A phenylalanine on a surface loop is the landmark of this site, flanked by a proline and an isoleucine and lying near a tyrosine on a strand. The target is a Fusobacterium protein of the glycerol dehydratase reactivase beta/small subunit family.

Target sequence: MDEFIGIHIHINKKIASNSVIKSIFWGIEEEGIPYKTYEIEEGNSDSLGYEASKISRLGVGIGVDDNYITLYYEKLNLGEALFKYKTLSKENILRSLGKNAARLIKGEPFTIPKD

Starting binder, a 94-residue minibinder: NIKEVKRRLWRRLLDVLLPVRPIVKESSLSIEELEKLLRKKGKEATEEFKKEYKEEEGEEGEVSDEEIDEIAEKIIDNLIEVLKQYYEQNKENQ

Predicted complex (target, then binder):
Amino acid sequence: MDEFIGIHIHINKKIASNSVIKSIFWGIEEEGIPYKTYEIEEGNSDSLGYEASKISRLGVGIGVDDNYITLYYEKLNLGEALFKYKTLSKENILRSLGKNAARLIKGEPFTIPKD
Amino acid sequence: NIKEVKRRLWRRLLDVLLPVRPIVKESSLSIEELEKLLRKKGKEATEEFKKEYKEEEGEEGEVSDEEIDEIAEKIIDNLIEVLKQYYEQNKENQ
Repeated sequence: MDEFIGIHIHINKKIASNSVIKSIFWGIEEEGIPYKTYEIEEGNSDSLGYEASKISRLGVGIGVDDNYITLYYEKLNLGEALFKYKTLSKENILRSLGKNAARLIKGEPFTIPKD
Repeated sequence: NIKEVKRRLWRRLLDVLLPVRPIVKESSLSIEELEKLLRKKGKEATEEFKKEYKEEEGEEGEVSDEEIDEIAEKIIDNLIEVLKQYYEQNKENQ
């Protein structure tokens, strides 16, 4: 049983690049909330983010594949990601997803990226 | 305390307003009509929250109705802006 308390980030094991996820980390770190990454054998961003939100004790999960990054809250159904962005989006967009994962936990208004 | 009130109210409003997203995707309503619906739902949830808070804390609760209304209005504005972006994104995909 996973004893970690924080944001779960489920990353498809086959993802080609680490640079994508650094912007997410920076967003979370700016808000001061712990996160942990898990490499998963199979799944798209939606299934990964959905499952991460169900396993997380704080109910917040992020799913990453080569195409999309999703943010899920535990009460959302599969396919109803709170935010979903292309993996190759601008840094500020990916950073905002990380910030908002933390803000879900903190109970604070979301940052809304412009572009 | 006010920090806990903010957290509880934010969660309440999030849970009330997010389920409207599927309706937005399927609806023929204008963005202005959707905003009115969301504000109505948010206001109703806020009034229920104030009633519950008063029952828990009595009339000498640390946070006033006016403070709760101010907090709620900011939260509702934020969530409506998020839902407007969702609406625009789904309009392009339909």

The binder meets the site with its first and third helices. All structures and binding changes here are computed predictions, not observations. Each variant is made from the running best and compared with it, and every swap is in the binder.

## Position 79

Is methionine in place of Leu79 expected to keep, gain or lose binding? It is likely to keep it. From the third helix, methionine rests against the target's Phe110 as leucine does, so one flexible nonpolar side chain seems to serve like another. The starting design remains the running best.

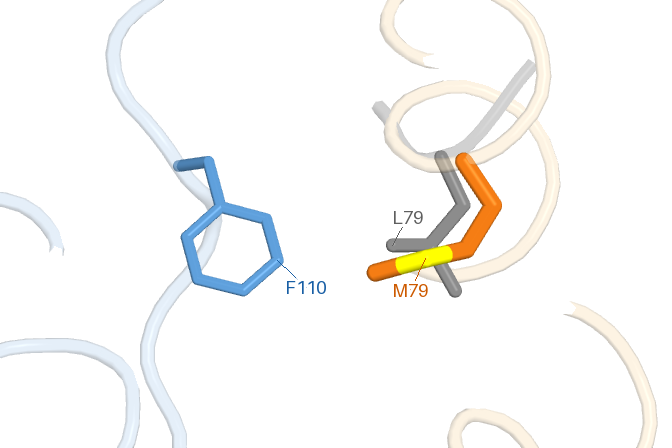
Methionine in place of Leu79 beside the target's Phe110, with the old side chain gray, the new one orange and target residues blue. The close-ups each come from a single predicted structure, whose polar contacts are dashed; the description keeps to bonds found in a majority of the models.

## Positions 14 and 85

With tyrosine in place of Leu14 and lysine in place of Gln85, does the variant bind more tightly? No, less tightly, by prediction. Leu14, on the first helix, lies against the target's Tyr73 and Phe110, and Gln85, on the third, against its Ile112. The variant cannot be placed reliably, so contacts do not explain the loss.

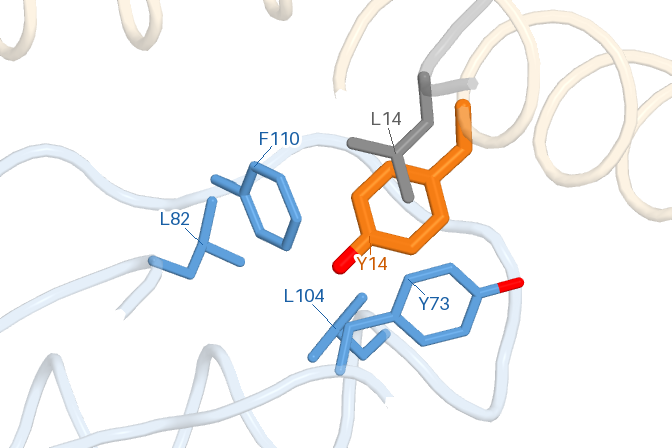
Tyrosine in place of Leu14, with the target's Tyr73, Leu82, Leu104 and Phe110.

## Positions 11 and 79

Which way does binding move with phenylalanine in place of both Arg11 and Leu79? Upward: predicted binding improves. Arg11 hydrogen-bonds to the target's Tyr73 and Leu104 backbone, whereas Phe11 only grazes that area. Phe79 keeps the contact with the target's Phe110, and pairing two rings may help, though neither swap is tested alone. Both enter the running best.

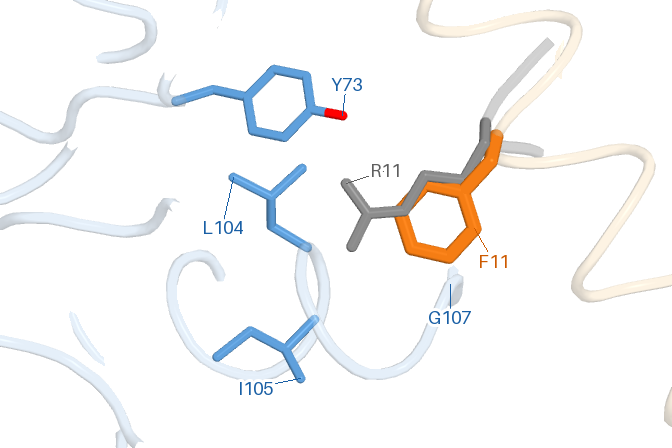
Phenylalanine in place of Arg11, with the target's Tyr73, Leu104, Ile105 and Gly107.

## Positions 25 and 79

What's the verdict on glutamine in place of Lys25 and leucine in place of Phe79? Unfavorable: weaker predicted binding. Lys25 only brushes the target's Gly79, and glutamine makes no lasting contact. Leucine still reaches the target's Phe110, but the loss hints that a ring suits that neighbor better.

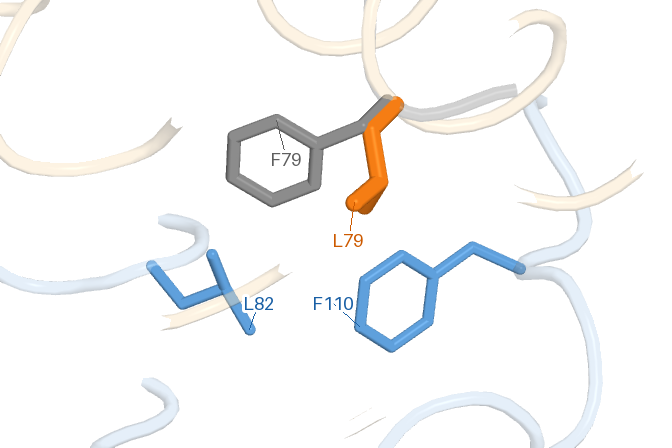
Leucine in place of Phe79, with the target's Leu82 and Phe110.

## Positions 25 and 81

Should threonine in place of Lys25 and methionine in place of Glu81 keep, gain or lose binding? They are predicted to keep it. Threonine gives up a faint contact, while methionine settles against the target's Ile112, which glutamate only skims. Other contacts come and go without net benefit, and the running best stands.

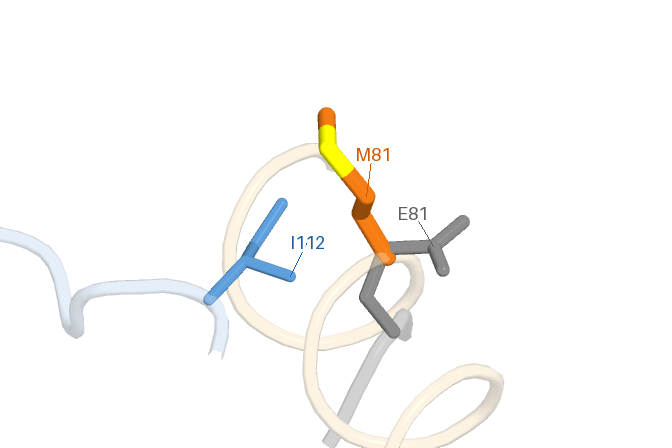
Methionine in place of Glu81, beside the target's Ile112.

## Positions 81 and 86

Does binding tighten with aspartate in place of Glu81 and isoleucine in place of Tyr86? No, it is predicted to be much weaker. Aspartate sits against the target's Ile112, and isoleucine loses tyrosine's light touch on the target's Ala81. A charge beside a nonpolar side chain may be costly, but these small changes hardly explain so large a drop.

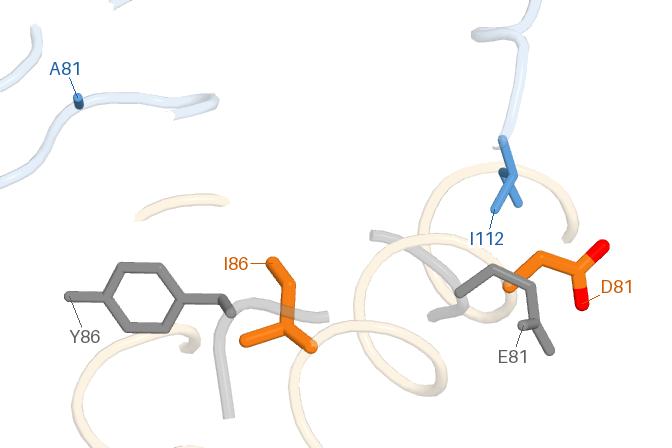
Aspartate in place of Glu81 and isoleucine in place of Tyr86, with the target's Ala81 and Ile112.

## Position 79

In which direction does arginine in place of Phe79 take binding? Downward: predicted binding deteriorates sharply. Phenylalanine lies against the target's Phe110, while the arginine variant has no dependable pose. Since leucine, methionine and phenylalanine all make that contact, the spot probably needs a nonpolar side chain.

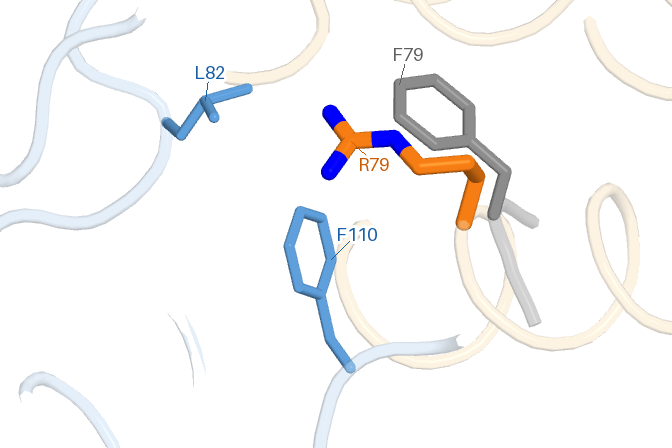
Arginine in place of Phe79, with the target's Leu82 and Phe110.

## Positions 18 and 81

What's the verdict on tryptophan in place of Leu18 and isoleucine in place of Glu81? Unfavorable: much weaker predicted binding. Leu18 nestles against the target's Leu76, and Glu81 skims its Ile112. No reliable complex emerges. Tryptophan may be too bulky here, though the swaps cannot be separated.

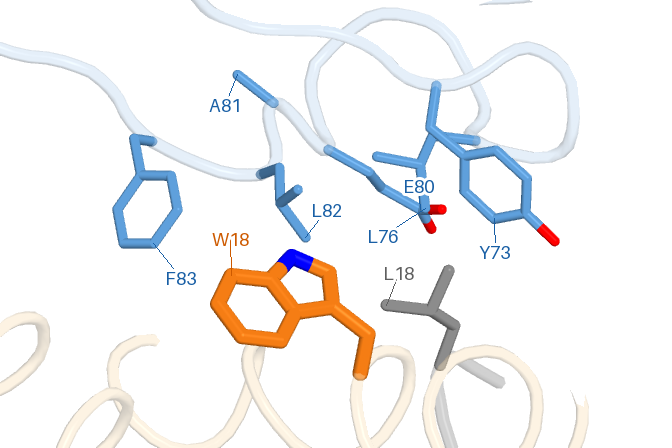
Tryptophan in place of Leu18, with the target's Tyr73, Leu76 and Glu80 through Phe83.

## Positions 21 and 78

Are leucine in place of Arg21 and valine in place of Asn78 expected to keep, gain or lose binding? They are likely to lose a great deal. Arg21 hydrogen-bonds to the target's backbone at Glu80 and Ala81, and Asn78 does so at Phe110. Neither new side chain can form such bonds, which may be why the pose becomes uncertain.

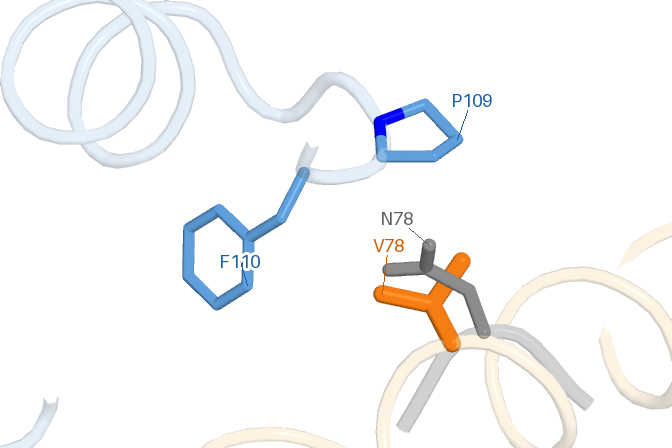
Valine in place of Asn78, with the target's Pro109 and Phe110.

## Position 10

Does phenylalanine in place of Trp10 give tighter binding? Yes, much tighter in the prediction. Tryptophan lies along the target's loop from Gly107 to Phe110, and phenylalanine covers most of the same stretch. The binder's Phe11 now rests on the target's Leu104 and Gly107, and its Arg7 on Lys106, suggesting that the smaller ring lets the first helix seat better. This swap joins the running best.

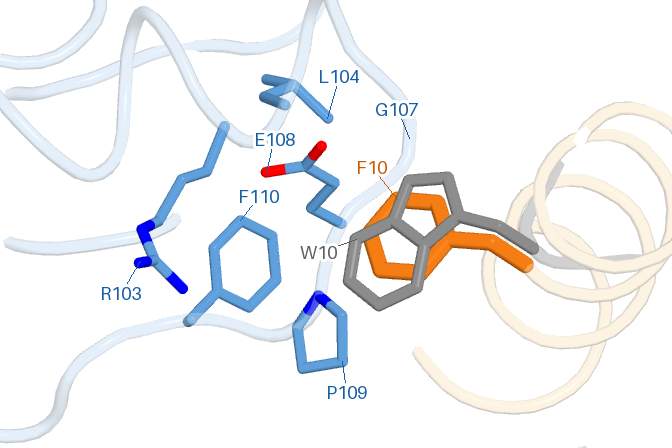
Phenylalanine in place of Trp10, with the target's Arg103, Leu104 and Gly107 through Phe110.

## Position 78

Which way does binding go with glutamine in place of Asn78? Downward, and steeply, in the prediction. Asparagine fits against the target's Pro109 and Phe110 while bonding to the latter's backbone. Glutamine offers the same amide one carbon farther out, yet yields no trustworthy pose, so exact reach probably matters.

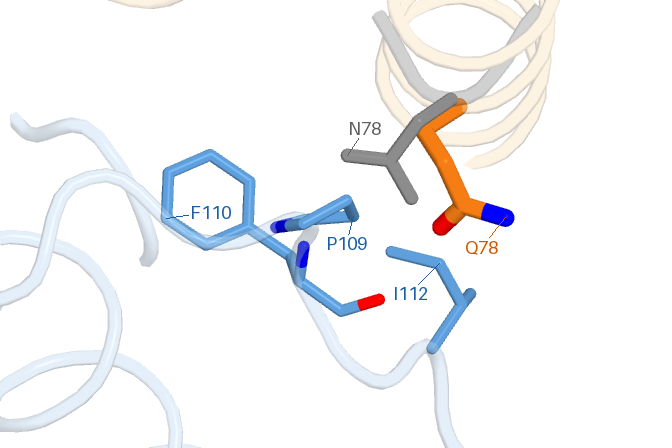
Glutamine in place of Asn78, with the target's Pro109, Phe110 and Ile112.

## Positions 14 and 81

What's the verdict on tyrosine in place of Leu14 and aspartate in place of Glu81? Unfavorable: far weaker predicted binding. Tyrosine keeps leucine's contact with the target's Tyr73 and adds Leu104 and Phe110, while aspartate, like glutamate, only grazes Ile112. The added contacts do not explain the loss. Burying a hydroxyl may be costly, but both swaps have appeared in weaker variants.

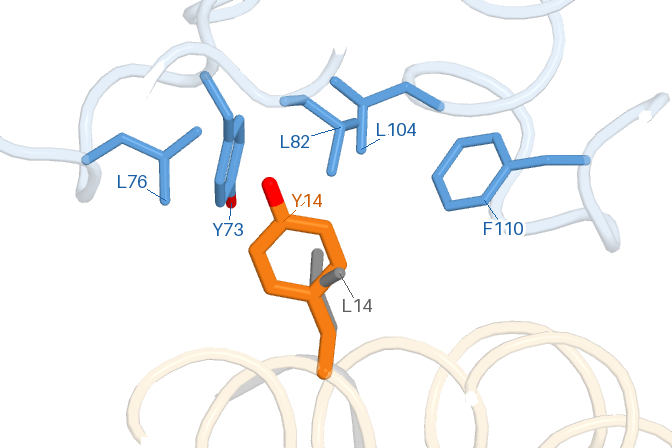
Tyrosine in place of Leu14, with the target's Tyr73, Leu76, Leu82, Leu104 and Phe110.

## Positions 11 and 14

Should tyrosine in place of Phe11 and phenylalanine in place of Leu14 keep, gain or lose binding? They are likely to keep it. Tyr11 trades packing on the target's Leu104 for hydrogen bonds to the backbone there and at Ile105. Phe14 spreads beyond the target's Tyr73 to Leu76, Leu82, Leu104 and Phe110. The broader contact brings no net gain, and the running best stays.

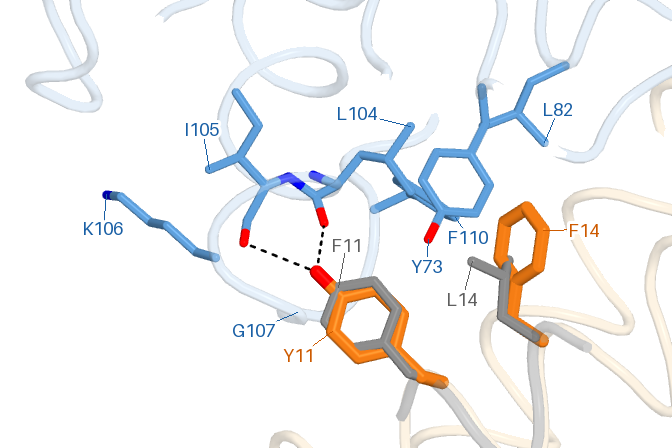
Tyrosine in place of Phe11 and phenylalanine in place of Leu14, with target residues including Tyr73, Leu104, Ile105 and Phe110.

## Positions 14 and 78

Is binding tighter with asparagine in place of Leu14 and leucine in place of Asn78? No, it is computed to be far weaker. A polar group replaces the leucine against the target's Tyr73, and the side chain that bonds to its Phe110 backbone is gone. Either could account for the lack of a reliable pose.

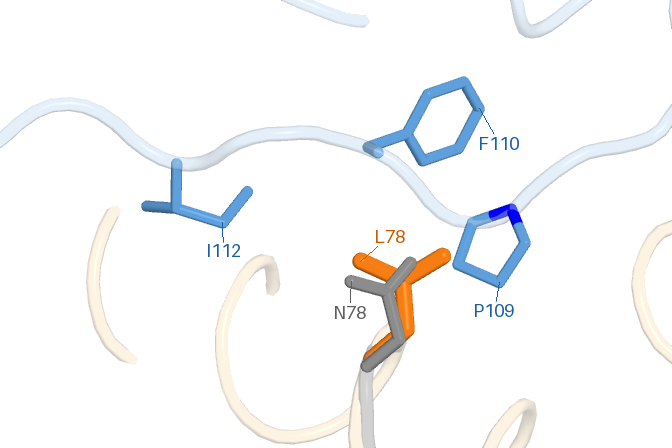
Leucine in place of Asn78, with the variant laid onto the earlier design's pose beside the target's Pro109, Phe110 and Ile112.

## Positions 18 and 21

In which direction do methionine in place of Leu18 and valine in place of Arg21 move binding? Downward: predicted binding falls heavily. Methionine keeps contact with the target's Leu82 and adds Leu76. Valine loses arginine's bonds to the target's Glu80 and Ala81 backbone and its packing on Leu82, making it the likelier cause.

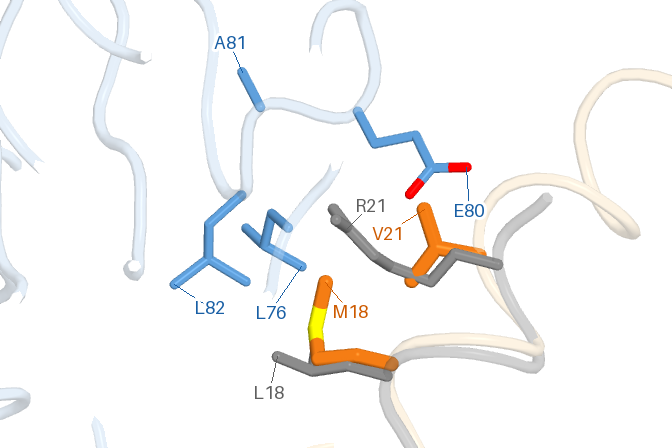
Methionine in place of Leu18 and valine in place of Arg21, with the target's Leu76, Glu80, Ala81 and Leu82.

## Positions 10 and 21

What's the verdict on valine in place of Phe10 and histidine in place of Arg21? Unfavorable: much weaker predicted binding. Valine stays on the target's loop but touches Pro109 instead of Phe110. Histidine bonds to the target's Leu82 backbone rather than to Glu80 and Ala81, and the binder shifts. Both side chains may be too short to hold the earlier pose.

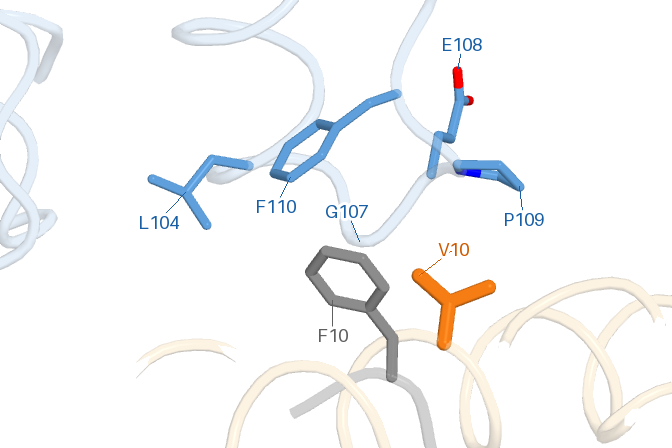
Valine in place of Phe10, with the target's Leu104 and Gly107 through Phe110.

## Positions 22 and 89

Are lysine in place of Pro22 and glutamate in place of Gln89 expected to keep, gain or lose binding? They are likely to gain it. Lysine lies against the target's Glu80, which proline only brushes. Glutamate loses glutamine's bond to the target's Lys84 backbone but stays near that residue. Each new charge has an opposite one nearby, which may help, although neither forms a salt bridge or is tested alone. Both enter the running best.

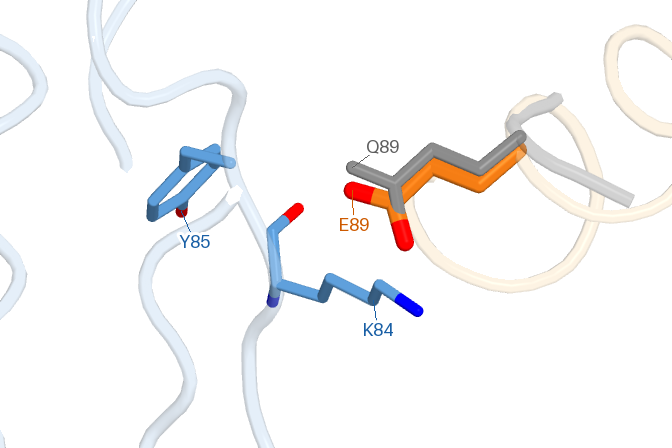
Glutamate in place of Gln89, with the target's Lys84 and Tyr85.

## Positions 11 and 21

Does the variant with valine in place of Phe11 and histidine in place of Arg21 bind more tightly? No, far less tightly, by prediction. Phe11 covers the target's Tyr73, Leu104 and Gly107, while valine only skims Tyr73 and Lys75. Arginine bonds along the target's backbone from Glu80 to Leu82, while histidine holds only Ala81. Both losses plausibly contribute.

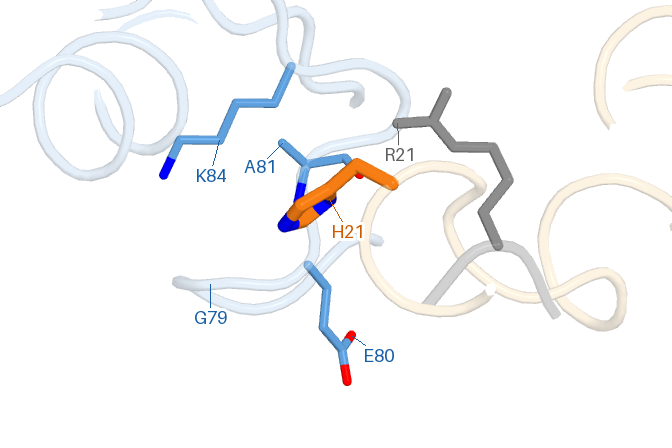
Histidine in place of Arg21, with the old binder laid onto the new pose beside the target's Gly79, Glu80, Ala81 and Lys84.

## What this target wants

The best design overall carries Phe10, Phe11, Lys22, Phe79 and Glu89. It is predicted to bind much more strongly than the start, with a confidently modelled interface.

Its sequence: NIKEVKRRLFFRLLDVLLPVRKIVKESSLSIEELEKLLRKKGKEATEEFKKEYKEEEGEEGEVSDEEIDEIAEKIIDNFIEVLKQYYEENKENQ

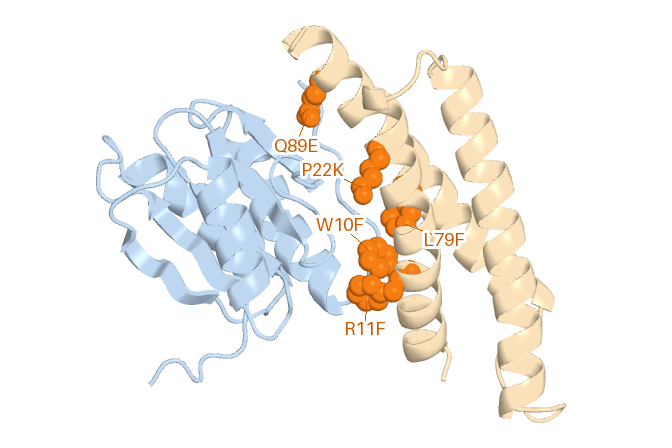
The whole final complex, with the target pale blue, the binder pale orange and side chains that differ from the start as orange spheres.

The predictions favor a nonpolar center around the target's Phe110, Leu104 and Tyr73. Binder position 10 does best with phenylalanine, the only gain traced to a single swap. Rings also appear to suit binder positions 11 and 79, while leucine suffices at 14 and 18.

They also favor keeping the binder's Asn78 and Arg21, which grip exposed target backbone, since every variant replacing either is predicted to bind far more weakly. Toward the edge, the binder's Asp15 pairs with the target's Lys75, and Lys22 and Glu89 together seem to complement nearby target charges.

The clearest things to avoid are arginine at binder position 79 and even a slightly longer amide at 78. Tyrosine or asparagine at 14, tryptophan at 18, aspartate at 81 and valine at 10 or 11 are also suspect, though each is seen only alongside another swap. More contacts alone do not ensure stronger predicted binding.